# Trial notes: a nanobody against chorismate mutase

The target is chorismate mutase from Enterobacterales, possibly one domain of a longer protein. The enzyme converts chorismate to prephenate on the route to phenylalanine and tyrosine.

Target sequence: MTSQQSIAPSQCANMEAIRNEIDAIDRQVIRLLARRFDYVKAAAPFKKNPDEVQARERFTSMLAQRRDWATDYGLDAEMIEKLYRDLVGWFIAQEMAHWSGQNAERA

The site is mostly helical. Phe59, Val88, Ile92 and Met96 give it a greasy centre, with Trp90 and Trp99 further along. Arg56, Arg58 and Lys48 make one side strongly positive, and Arg85 adds charge near the centre.

The binder is a nanobody, a single antibody domain that grips mainly through three loops, CDR1 to CDR3. Residues are numbered sequentially along each chain, not by an antibody scheme.

Starting binder sequence: QVQLQESGGGVVGPGGSLRLACAFSGRIDFFIVFAWFRQTPGEERDFVAAILRNSDFKSYGDFVEGRFTITRDNAKNTVNLQMNFLKPEDTADYYCAAIEGGTGPDAKFYWGQGTQVTVSS

Modelled complex:
């Protein structure tokens, strides 16, 4: 049984404490990305291959929202937008083994 | 409107090589992934390879076993598939795809017309 509490940035006494907190954060980030991917995979039965206009509007709106969130947290909006473009592309590429028959619209 | 056109298919003996090309035209600024799939008659399309538009991350289907390489040229709006050590099992129609992402699950696929690859024994 282990109880771990994060140490506030201003309360870290040395670089080892800083590295430990960053490592813990990064492990949580990776876990959340894996969970996000689980939902991307779960979407397969509901996919309808939207028309070009709807897909473009949803993608643009999603990225705009991520930019707004980045600004709210004091992060660079363009950096966060690029991160989400790559993330979405990565998840699509990783899911492609699951794109048999049901997702192939022009065959 | 978006159009994809494959080329480079043909007939080759076992162990041979072919290079497929896909050219994109129209509004392509929203593409985030390019891919190749293949299909034999009466079967579902199989994933062959994918590459991200803006990074060198690549993914391959298990059956590729290091024999195929996907590359892209964003300046020419093309994606290529170099196929080496071809086997009769690689005989199929090969389709390029370009993907416009939504929130991931809402991704839109754009397909080419296909190019036939035949590996005769």
């Amino acid at each position: 049984m282990t109880s771990q509490q994060s140490i506030a940035p201003s309360q870290c006494a040395n670089m080892e404490a800083i590295r430990n907190e960053i490592d813990a954060i990064d492990r949580q980030v990776i876990r959340l990305l894996a969970r996000r991917f689980d939902y991307v995979k779960a979407a397969a039965p509901f996919k309808k291959n939207p028309d070009e206009v709807q897909a473009r509007e949803r993608f643009t709106s999603m990225l705009a929202q991520r930019r707004d969130w980045a600004t709210d947290y004091g992060l660079d909006a363009e950096m966060i937008e690029k991160l989400y473009r790559d993330l979405v592309g990565w998840f699509i590429a990783q899911e492609m083994a699951h794109w048999s028959g049901q997702n192939a619209e022009r065959a | 409107q978006v159009q994809l056109q494959e080329s480079g298919g043909g007939v080759v003996g076992p162990g041979g090589s072919l290079r497929l090309a896909c050219a994109f035209s129209g509004r392509i600024d929203f593409f985030i992934v390019f891919a190749w799939f293949r299909q034999t008659p009466g079967e579902e399309r199989d994933f062959v390879a994918a590459i991200l538009r803006n990074s060198d991350f690549k993914s391959y289907g298990d059956f590729v076993e290091g024999r195929f390489t996907i590359t892209r040229d964003n300046a020419k709006n093309t994606v290529n598939l170099q196929m080496n050590f071809l086997k009769p099992e690689d005989t199929a129609d090969y389709y390029c795809a370009a993907i416009e992402g939504g929130t991931g699950p809402d991704a839109k696929f754009y397909w080419g017309q296909g190019t036939q690859v035949t590996v005769s024994s």

All structures and outcomes here are computed from models and interface scoring; none is measured. Each trial is compared with the reference, the best design so far, which at first is the starting binder.

## Trial 1: Ile32Glu

With Ile32Glu, binding is predicted to weaken severely, so the reference stays as it is. Binder residue 32 sits in CDR1, where the isoleucine packs against the target's Phe59, Val88 and Ile92. With glutamate the model settles on no trustworthy pose, so no new contacts can be read. A likely reason is that a charged side chain is costly to bury among these nonpolar neighbours.

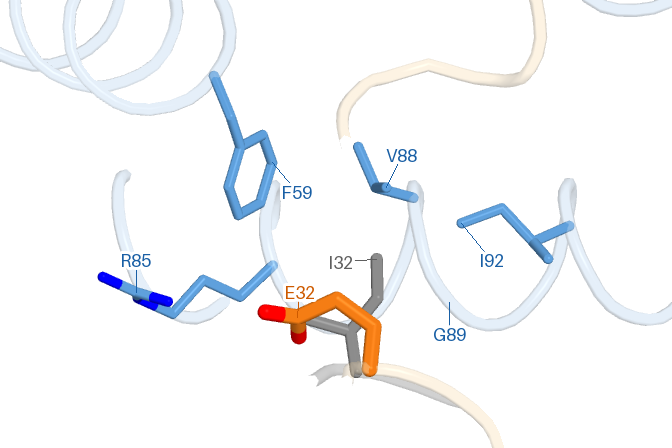
Close-up of Ile32Glu near target residues Phe59, Arg85, Val88, Gly89 and Ile92, with the old side chain gray, the new one orange and the target's residues blue. Each close-up shows one of several predicted models, with close polar atoms joined by dashes; the text counts only contacts that most of the models share.

## Trial 2: Gly102Pro, Pro105Ala and Asp106Glu

For binding to the target, Gly102Pro, Pro105Ala and Asp106Glu together are predicted to be beneficial, a plain gain, and all three carry forward into the reference. They lie in CDR3. Gly102 makes only slight contact, while Pro102 packs on the target's Phe59. Pro105 touches Val40 and Ala43; Ala105 keeps Ala43 and adds a backbone-to-backbone hydrogen bond with Lys48. Residue 106 keeps its salt bridge with Arg58, as expected when one acid replaces another. The binder's Arg27 also no longer crowds the target's Arg56. The changes come together, so none can be credited alone.

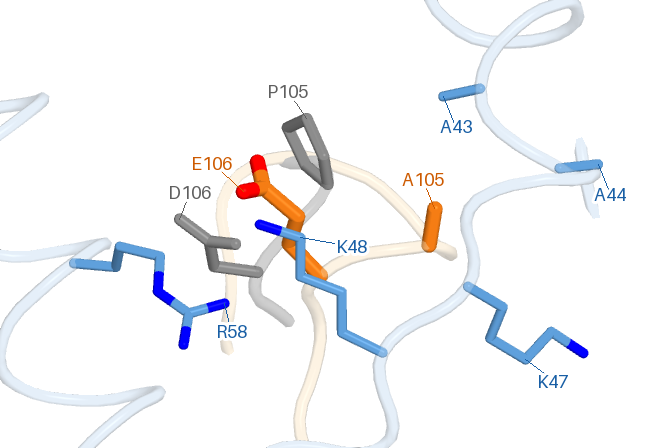
Close-up of Pro105Ala and Asp106Glu, with the old binder laid onto the new pose, near target residues Ala43, Ala44, Lys47, Lys48 and Arg58.

## Trial 3: Thr103Ala

Binding-wise, the Thr103Ala variant is predicted to be impaired, and the reference is kept. Binder residue 103, in CDR3, packs on the target's Val40 with either side chain. The differences appear nearby: Ile99 loses Met96, and Ala105 loses both Ala43 and its backbone hydrogen bond with Lys48, while Lys108 gains packing on Ala55. Perhaps the smaller alanine supports the loop less well.

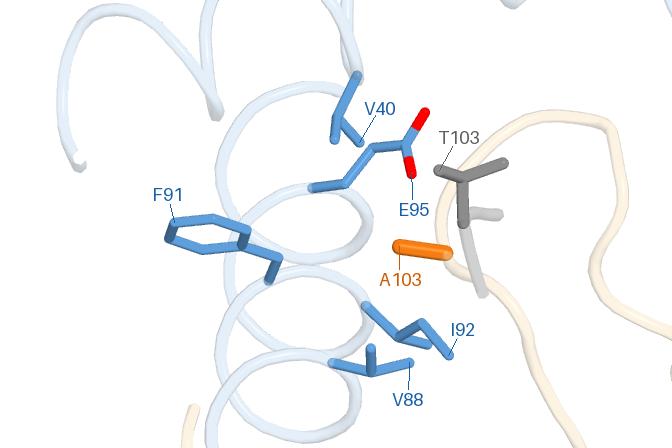
Close-up of Thr103Ala near target residues Val40, Val88, Phe91, Ile92 and Glu95.

## Trial 4: Val33Phe, Gly101Pro and Tyr110Phe

With Val33Phe, Gly101Pro and Tyr110Phe, binding is predicted to weaken severely, and none is carried forward. In the reference, Val33 of CDR1 packs on the target's Gly89 and Ile92. In CDR3, Gly101 lightly touches Phe59, Val88 and Ile92, and Tyr110 packs on Glu52 and hydrogen-bonds to Arg56. The variant yields no reliable pose. Phenylalanine lacks the tyrosine's hydroxyl, so that hydrogen bond cannot form, but the trial cannot say which change does the damage.

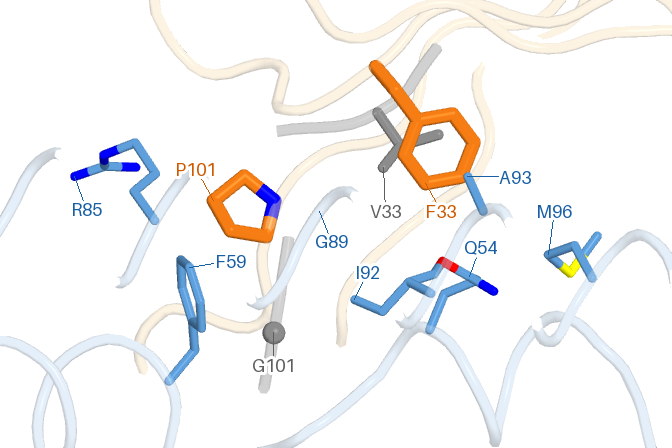
Close-up of Val33Phe and Gly101Pro near target residues Gln54, Phe59, Arg85, Gly89, Ile92, Ala93 and Met96.

## Trial 5: Glu100Ser

For binding to the target, Glu100Ser is predicted to be neutral, and the reference stands. Glu100, in CDR3, packs on the target's Arg56 and forms a salt bridge with it. Ser100 has no charge to offer and only grazes Phe59. The contacts alone would suggest a loss, so they do not explain why the prediction holds level.

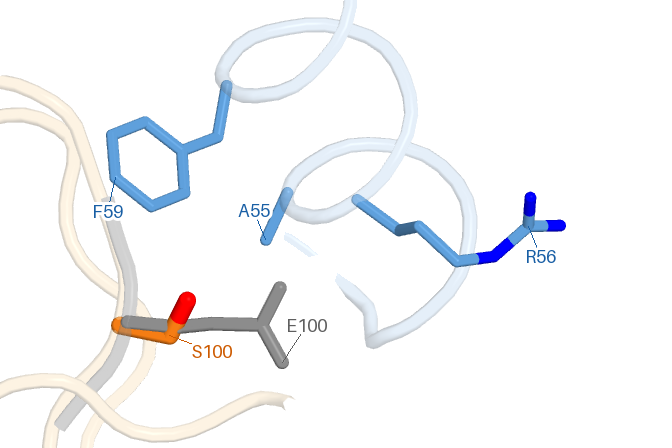
Close-up of Glu100Ser near target residues Ala55, Arg56 and Phe59.

## Trial 6: Glu100Asp, Gly101Pro and Ala105Leu

Binding-wise, the variant with Glu100Asp, Gly101Pro and Ala105Leu is predicted to be severely impaired, and the reference is unchanged. These CDR3 positions supply the Arg56 salt bridge, light contact with the target's Phe59, Val88 and Ile92, and the packing on Ala43 with a backbone hydrogen bond to Lys48. No dependable pose emerges to show what replaces them. Proline restricts the backbone far more than glycine does, which may contribute, but the three changes are not separated.

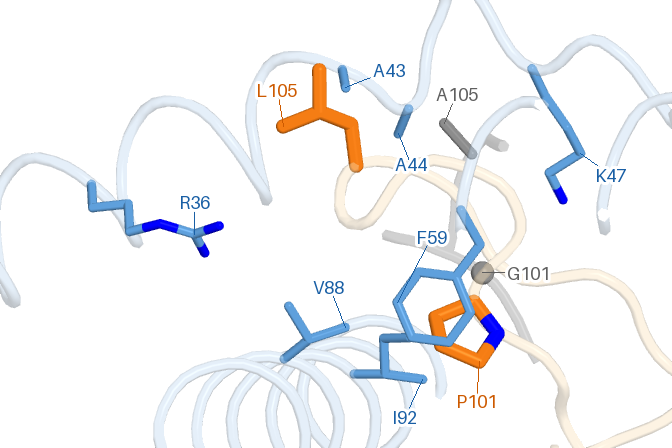
Close-up of Ala105Leu and Gly101Pro, with the variant laid onto the earlier design's pose, near target residues Arg36, Ala43, Ala44, Lys47, Phe59, Val88 and Ile92.

## Trial 7: Phe30Tyr

With Phe30Tyr, binding is predicted to hold steady, so the reference remains. Residue 30 is in CDR1, and both aromatic rings pack on the target's Arg56. The added hydroxyl makes no new contact, which fits the level outcome.

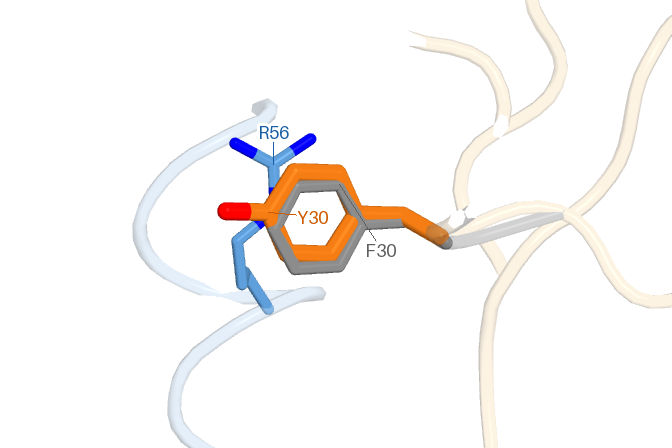
Close-up of Phe30Tyr near target residue Arg56.

## Trial 8: Ala50Gln

For binding to the target, Ala50Gln is predicted to be detrimental, and the change is not kept. Ala50, in CDR2, lies lightly against the target's Ala93 and Met96. Gln50 packs on both more fully, but Ser59 loses its side-chain hydrogen bond to the backbone of Ala93, and Phe109 loses Met96. Arg27 also returns close to Arg56, like charge facing like. The longer, polar side chain probably fits poorly in this tight, nonpolar spot.

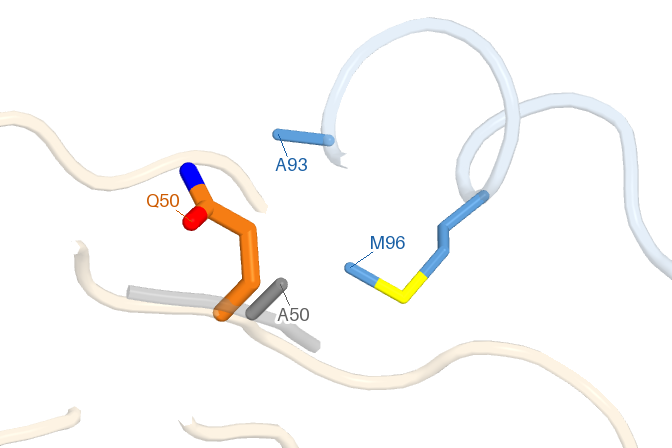
Close-up of Ala50Gln near target residues Ala93 and Met96.

## Trial 9: Gly104Leu

Binding-wise, the Gly104Leu variant is predicted to be greatly improved, and Leu104 joins the reference. Gly104, in CDR3, offers the target only a backbone hydrogen bond to Glu95. Leu104 gives that up and packs on Ile92, Glu95 and Met96. Around it, Arg45 gains a backbone hydrogen bond to Trp99, Phe47 packs on Trp99, and Trp111 packs on Ala107. The likely benefit is a nonpolar side chain covering a nonpolar surface where glycine has none to offer.

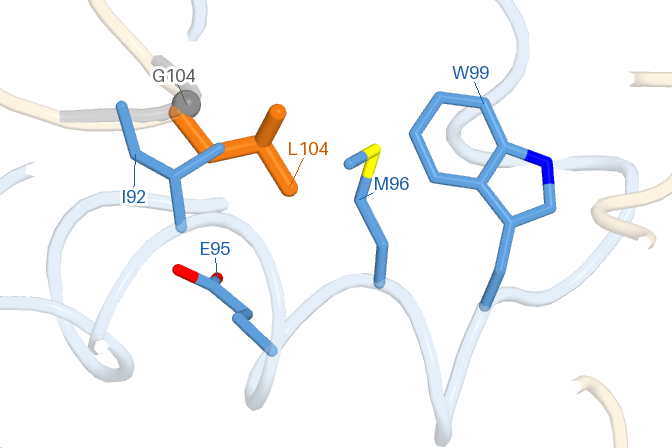
Close-up of Gly104Leu near target residues Ile92, Glu95, Met96 and Trp99.

## Trial 10: Thr103Ile

With Thr103Ile, binding is predicted to stay about level, and the reference keeps its threonine. Both side chains at this CDR3 position pack on the target's Val40. Elsewhere, Phe37 exchanges Trp99 for Ala104, while Arg45 and Phe47 lose their contacts with Trp99. Isoleucine is similar in size to threonine, unlike the alanine tried here earlier, which may be why this change is tolerated.

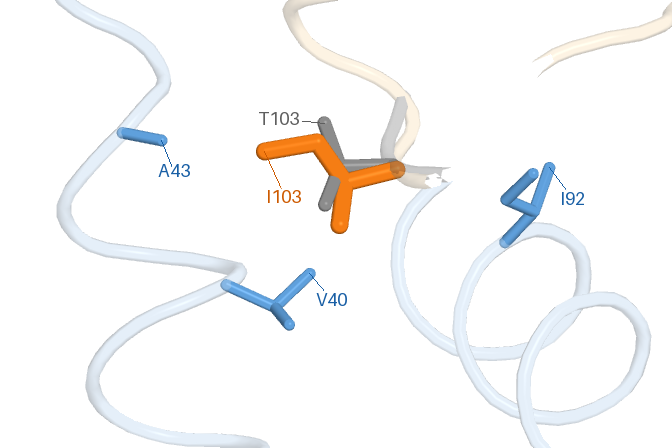
Close-up of Thr103Ile near target residues Val40, Ala43 and Ile92.

## Trial 11: Ile32Leu

For binding to the target, Ile32Leu is predicted to be neutral, and the reference is retained. In the current pose, Ile32 of CDR1 packs on the target's Phe59 and Val88. Leu32 keeps both and adds Arg85 and Gly89. One nonpolar side chain replaces another of the same size, consistent with little net effect.

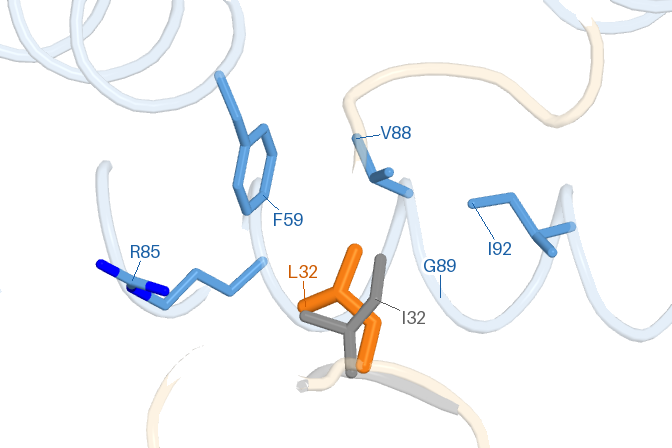
Close-up of Ile32Leu near target residues Phe59, Arg85, Val88, Gly89 and Ile92.

## Trial 12: Glu106Tyr

Binding-wise, the Glu106Tyr variant is predicted to be unchanged, and Glu106 stays in the reference. This CDR3 glutamate makes a salt bridge with the target's Arg58. Tyr106 cannot, but packs on Lys48, Pro50 and Arg58 instead. Pro102 loses Met62, and the binder's Glu44 comes near the target's Glu105, like charge to like. The broad aromatic packing plausibly offsets the lost charge pairing.

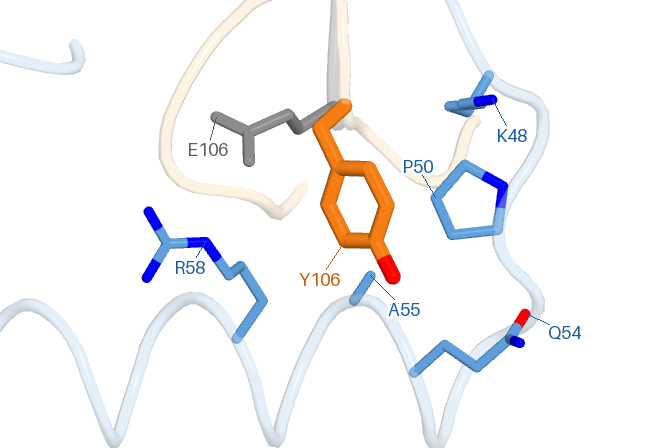
Close-up of Glu106Tyr near target residues Lys48, Pro50, Gln54, Ala55 and Arg58.

## Trial 13: Ile32Val

With Ile32Val, binding is predicted to improve plainly, and Val32 enters the reference. The CDR1 residue still packs on the target's Phe59, but exchanges Val88 for Gly89. Valine remains nonpolar and is slightly smaller. The contacts do not clearly account for the gain, particularly as the binder's Arg53 now lies near the target's Arg85, a pairing of like charges.

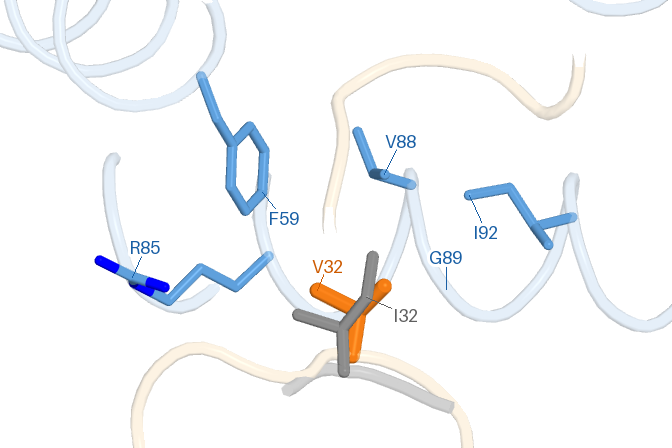
Close-up of Ile32Val near target residues Phe59, Arg85, Val88, Gly89 and Ile92.

## Trial 14: Pro102Ile

For binding to the target, Pro102Ile is predicted to be detrimental, and Pro102 stays. Both side chains at this CDR3 position pack on the target's Arg58, Phe59 and Met62. The one recorded loss is next door, where Leu104 no longer reaches Ile92. Losing proline's rigidity may let the loop shift, though the contacts do not settle it.

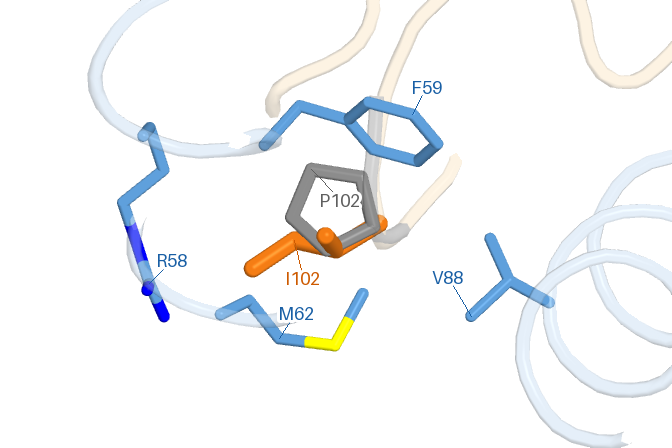
Close-up of Pro102Ile near target residues Arg58, Phe59, Met62 and Val88.

## Trial 15: Leu104Ile

Binding-wise, the Leu104Ile variant is predicted to be impaired, so the reference keeps Leu104. Both CDR3 side chains pack on the target's Ile92, Glu95 and Met96. Glu106 gains packing on Arg58, but Ile99 loses Met96, Glu100 loses Ala55 and Pro102 loses Met62. The two residues are equal in size and differ in branching, so shape is the likely issue.

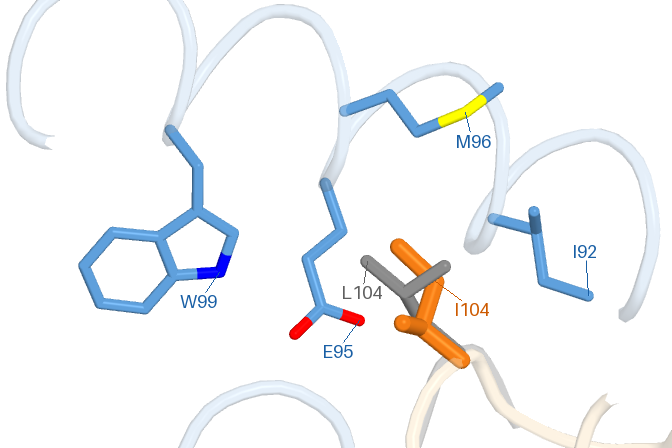
Close-up of Leu104Ile near target residues Ile92, Glu95, Met96 and Trp99.

## Trial 16: Leu52Tyr, Phe57Ile and Leu104Val

With Leu52Tyr, Phe57Ile and Leu104Val, binding is predicted to weaken severely, and none is adopted. In CDR2, residue 52 keeps the target's Gly89 but loses Trp90, and residue 57 drops Ala93 and retains only a slight touch on Trp90. In CDR3, Val104 keeps Ile92 and gains a backbone hydrogen bond to Glu95, but loses Met96. Phe37, Arg45 and Phe47 all lose Trp99. Reduced nonpolar cover is a plausible cause, but the changes are not isolated.

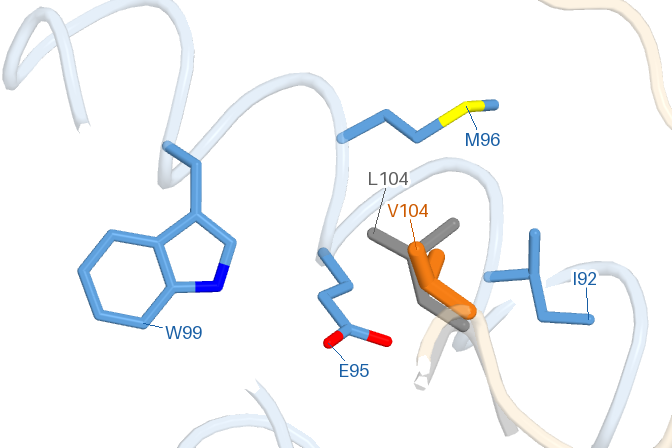
Close-up of Leu104Val near target residues Ile92, Glu95, Met96 and Trp99.

## Trial 17: Pro102Trp

For binding to the target, Pro102Trp is predicted to be neutral, and the reference is unchanged. Trp102 leaves Arg58 but keeps Phe59 and Met62, and reaches Leu63, Arg66, Tyr84 and Val88. Meanwhile Phe37, Arg45 and Phe47 lose Trp99, though Phe47 gains Ser100. The large ring's new packing may simply be paid for by those losses.

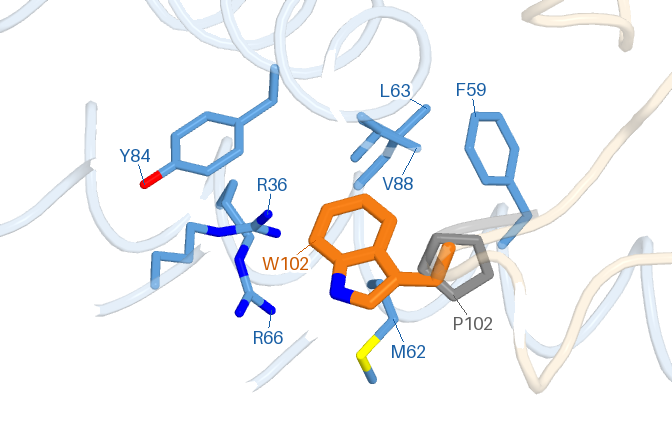
Close-up of Pro102Trp near target residues Arg36, Phe59, Met62, Leu63, Arg66, Tyr84 and Val88.

## Trial 18: Phe30Tyr, Gly101Asp and Tyr110Val

Binding-wise, the variant with Phe30Tyr, Gly101Asp and Tyr110Val is predicted to be severely impaired, and the reference stays. No reliable pose is found. Phe30Tyr alone is predicted to be neutral in an earlier reference, so suspicion falls on the other two. Valine cannot supply Tyr110's hydrogen bond to the target's Arg56, while aspartate puts a charge where Gly101 lies close to Phe59, Val88 and Ile92. The trial does not separate them.

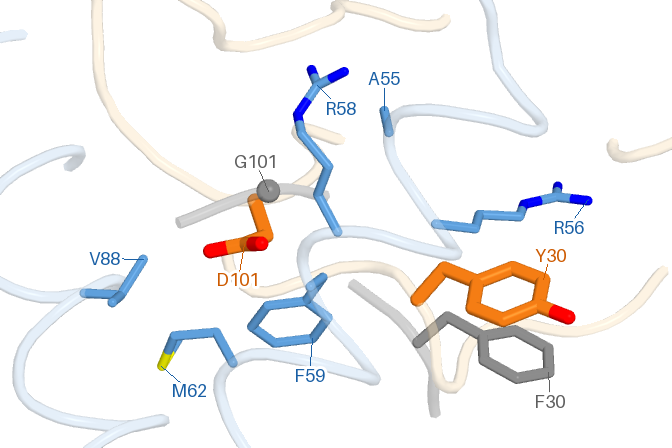
Close-up of Gly101Asp and Phe30Tyr near target residues Ala55, Arg56, Arg58, Phe59, Met62 and Val88.

## Trial 19: Pro102Phe, Glu106Tyr and Tyr110Leu

With Pro102Phe, Glu106Tyr and Tyr110Leu, binding is predicted to weaken severely, and the reference is kept. Phe102 holds the target's Arg58 and Phe59 and exchanges Met62 for Val88. Tyr106 packs on Arg58 without the salt bridge. Leu110 has no lasting contact, so Glu52 and the hydrogen bond to Arg56 are both lost. Leucine's lack of a hydroxyl may matter here, but the combination leaves the blame shared.

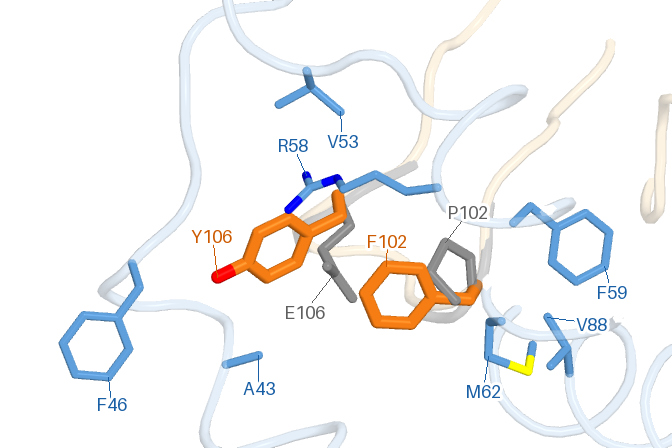
Close-up of Pro102Phe and Glu106Tyr near target residues Ala43, Phe46, Val53, Arg58, Phe59, Met62 and Val88.

## The final design

The best design overall is the reference set in trial 13. It carries Ile32Val, Gly102Pro, Gly104Leu, Pro105Ala and Asp106Glu, and its predicted binding is far better than the starting binder's.

Final binder sequence: QVQLQESGGGVVGPGGSLRLACAFSGRIDFFVVFAWFRQTPGEERDFVAAILRNSDFKSYGDFVEGRFTITRDNAKNTVNLQMNFLKPEDTADYYCAAIEGPTLAEAKFYWGQGTQVTVSS

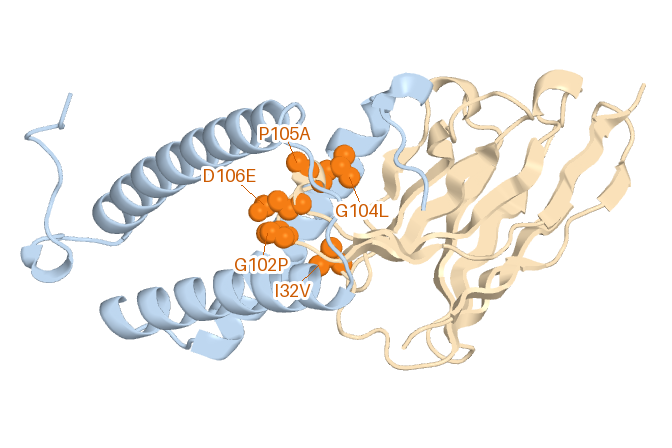
The whole final complex, with the target pale blue, the binder pale orange and the side chains that differ from the start shown as orange spheres.

## What this target wants from a binder

The predictions favor a nonpolar core facing the target's helices. Position 104 matters most clearly: leucine is strongly preferred to glycine, and isoleucine is weaker. Position 32 favors a modest nonpolar side chain, with valine ahead of isoleucine and leucine, and glutamate is to be avoided. Position 50 favors small alanine over glutamine. Leu52 and Phe57 cover Trp90 and are best kept, though their replacements were tried only together and alongside a change at 104.

Along the positive edge, an acid at 106 pairs with Arg58, but tyrosine is predicted to serve equally well when it is the only change. The salt bridge from Glu100 to Arg56 looks dispensable, since serine there is neutral. Position 103 favors threonine or isoleucine over alanine. At 102, proline or tryptophan is preferred to isoleucine.

Some advice stays tentative. Every variant that replaces Gly101 or Tyr110 is predicted to fare far worse, but always in combination, so keeping both is caution rather than proof. The gain from Pro102, Ala105 and Glu106 likewise belongs to the set.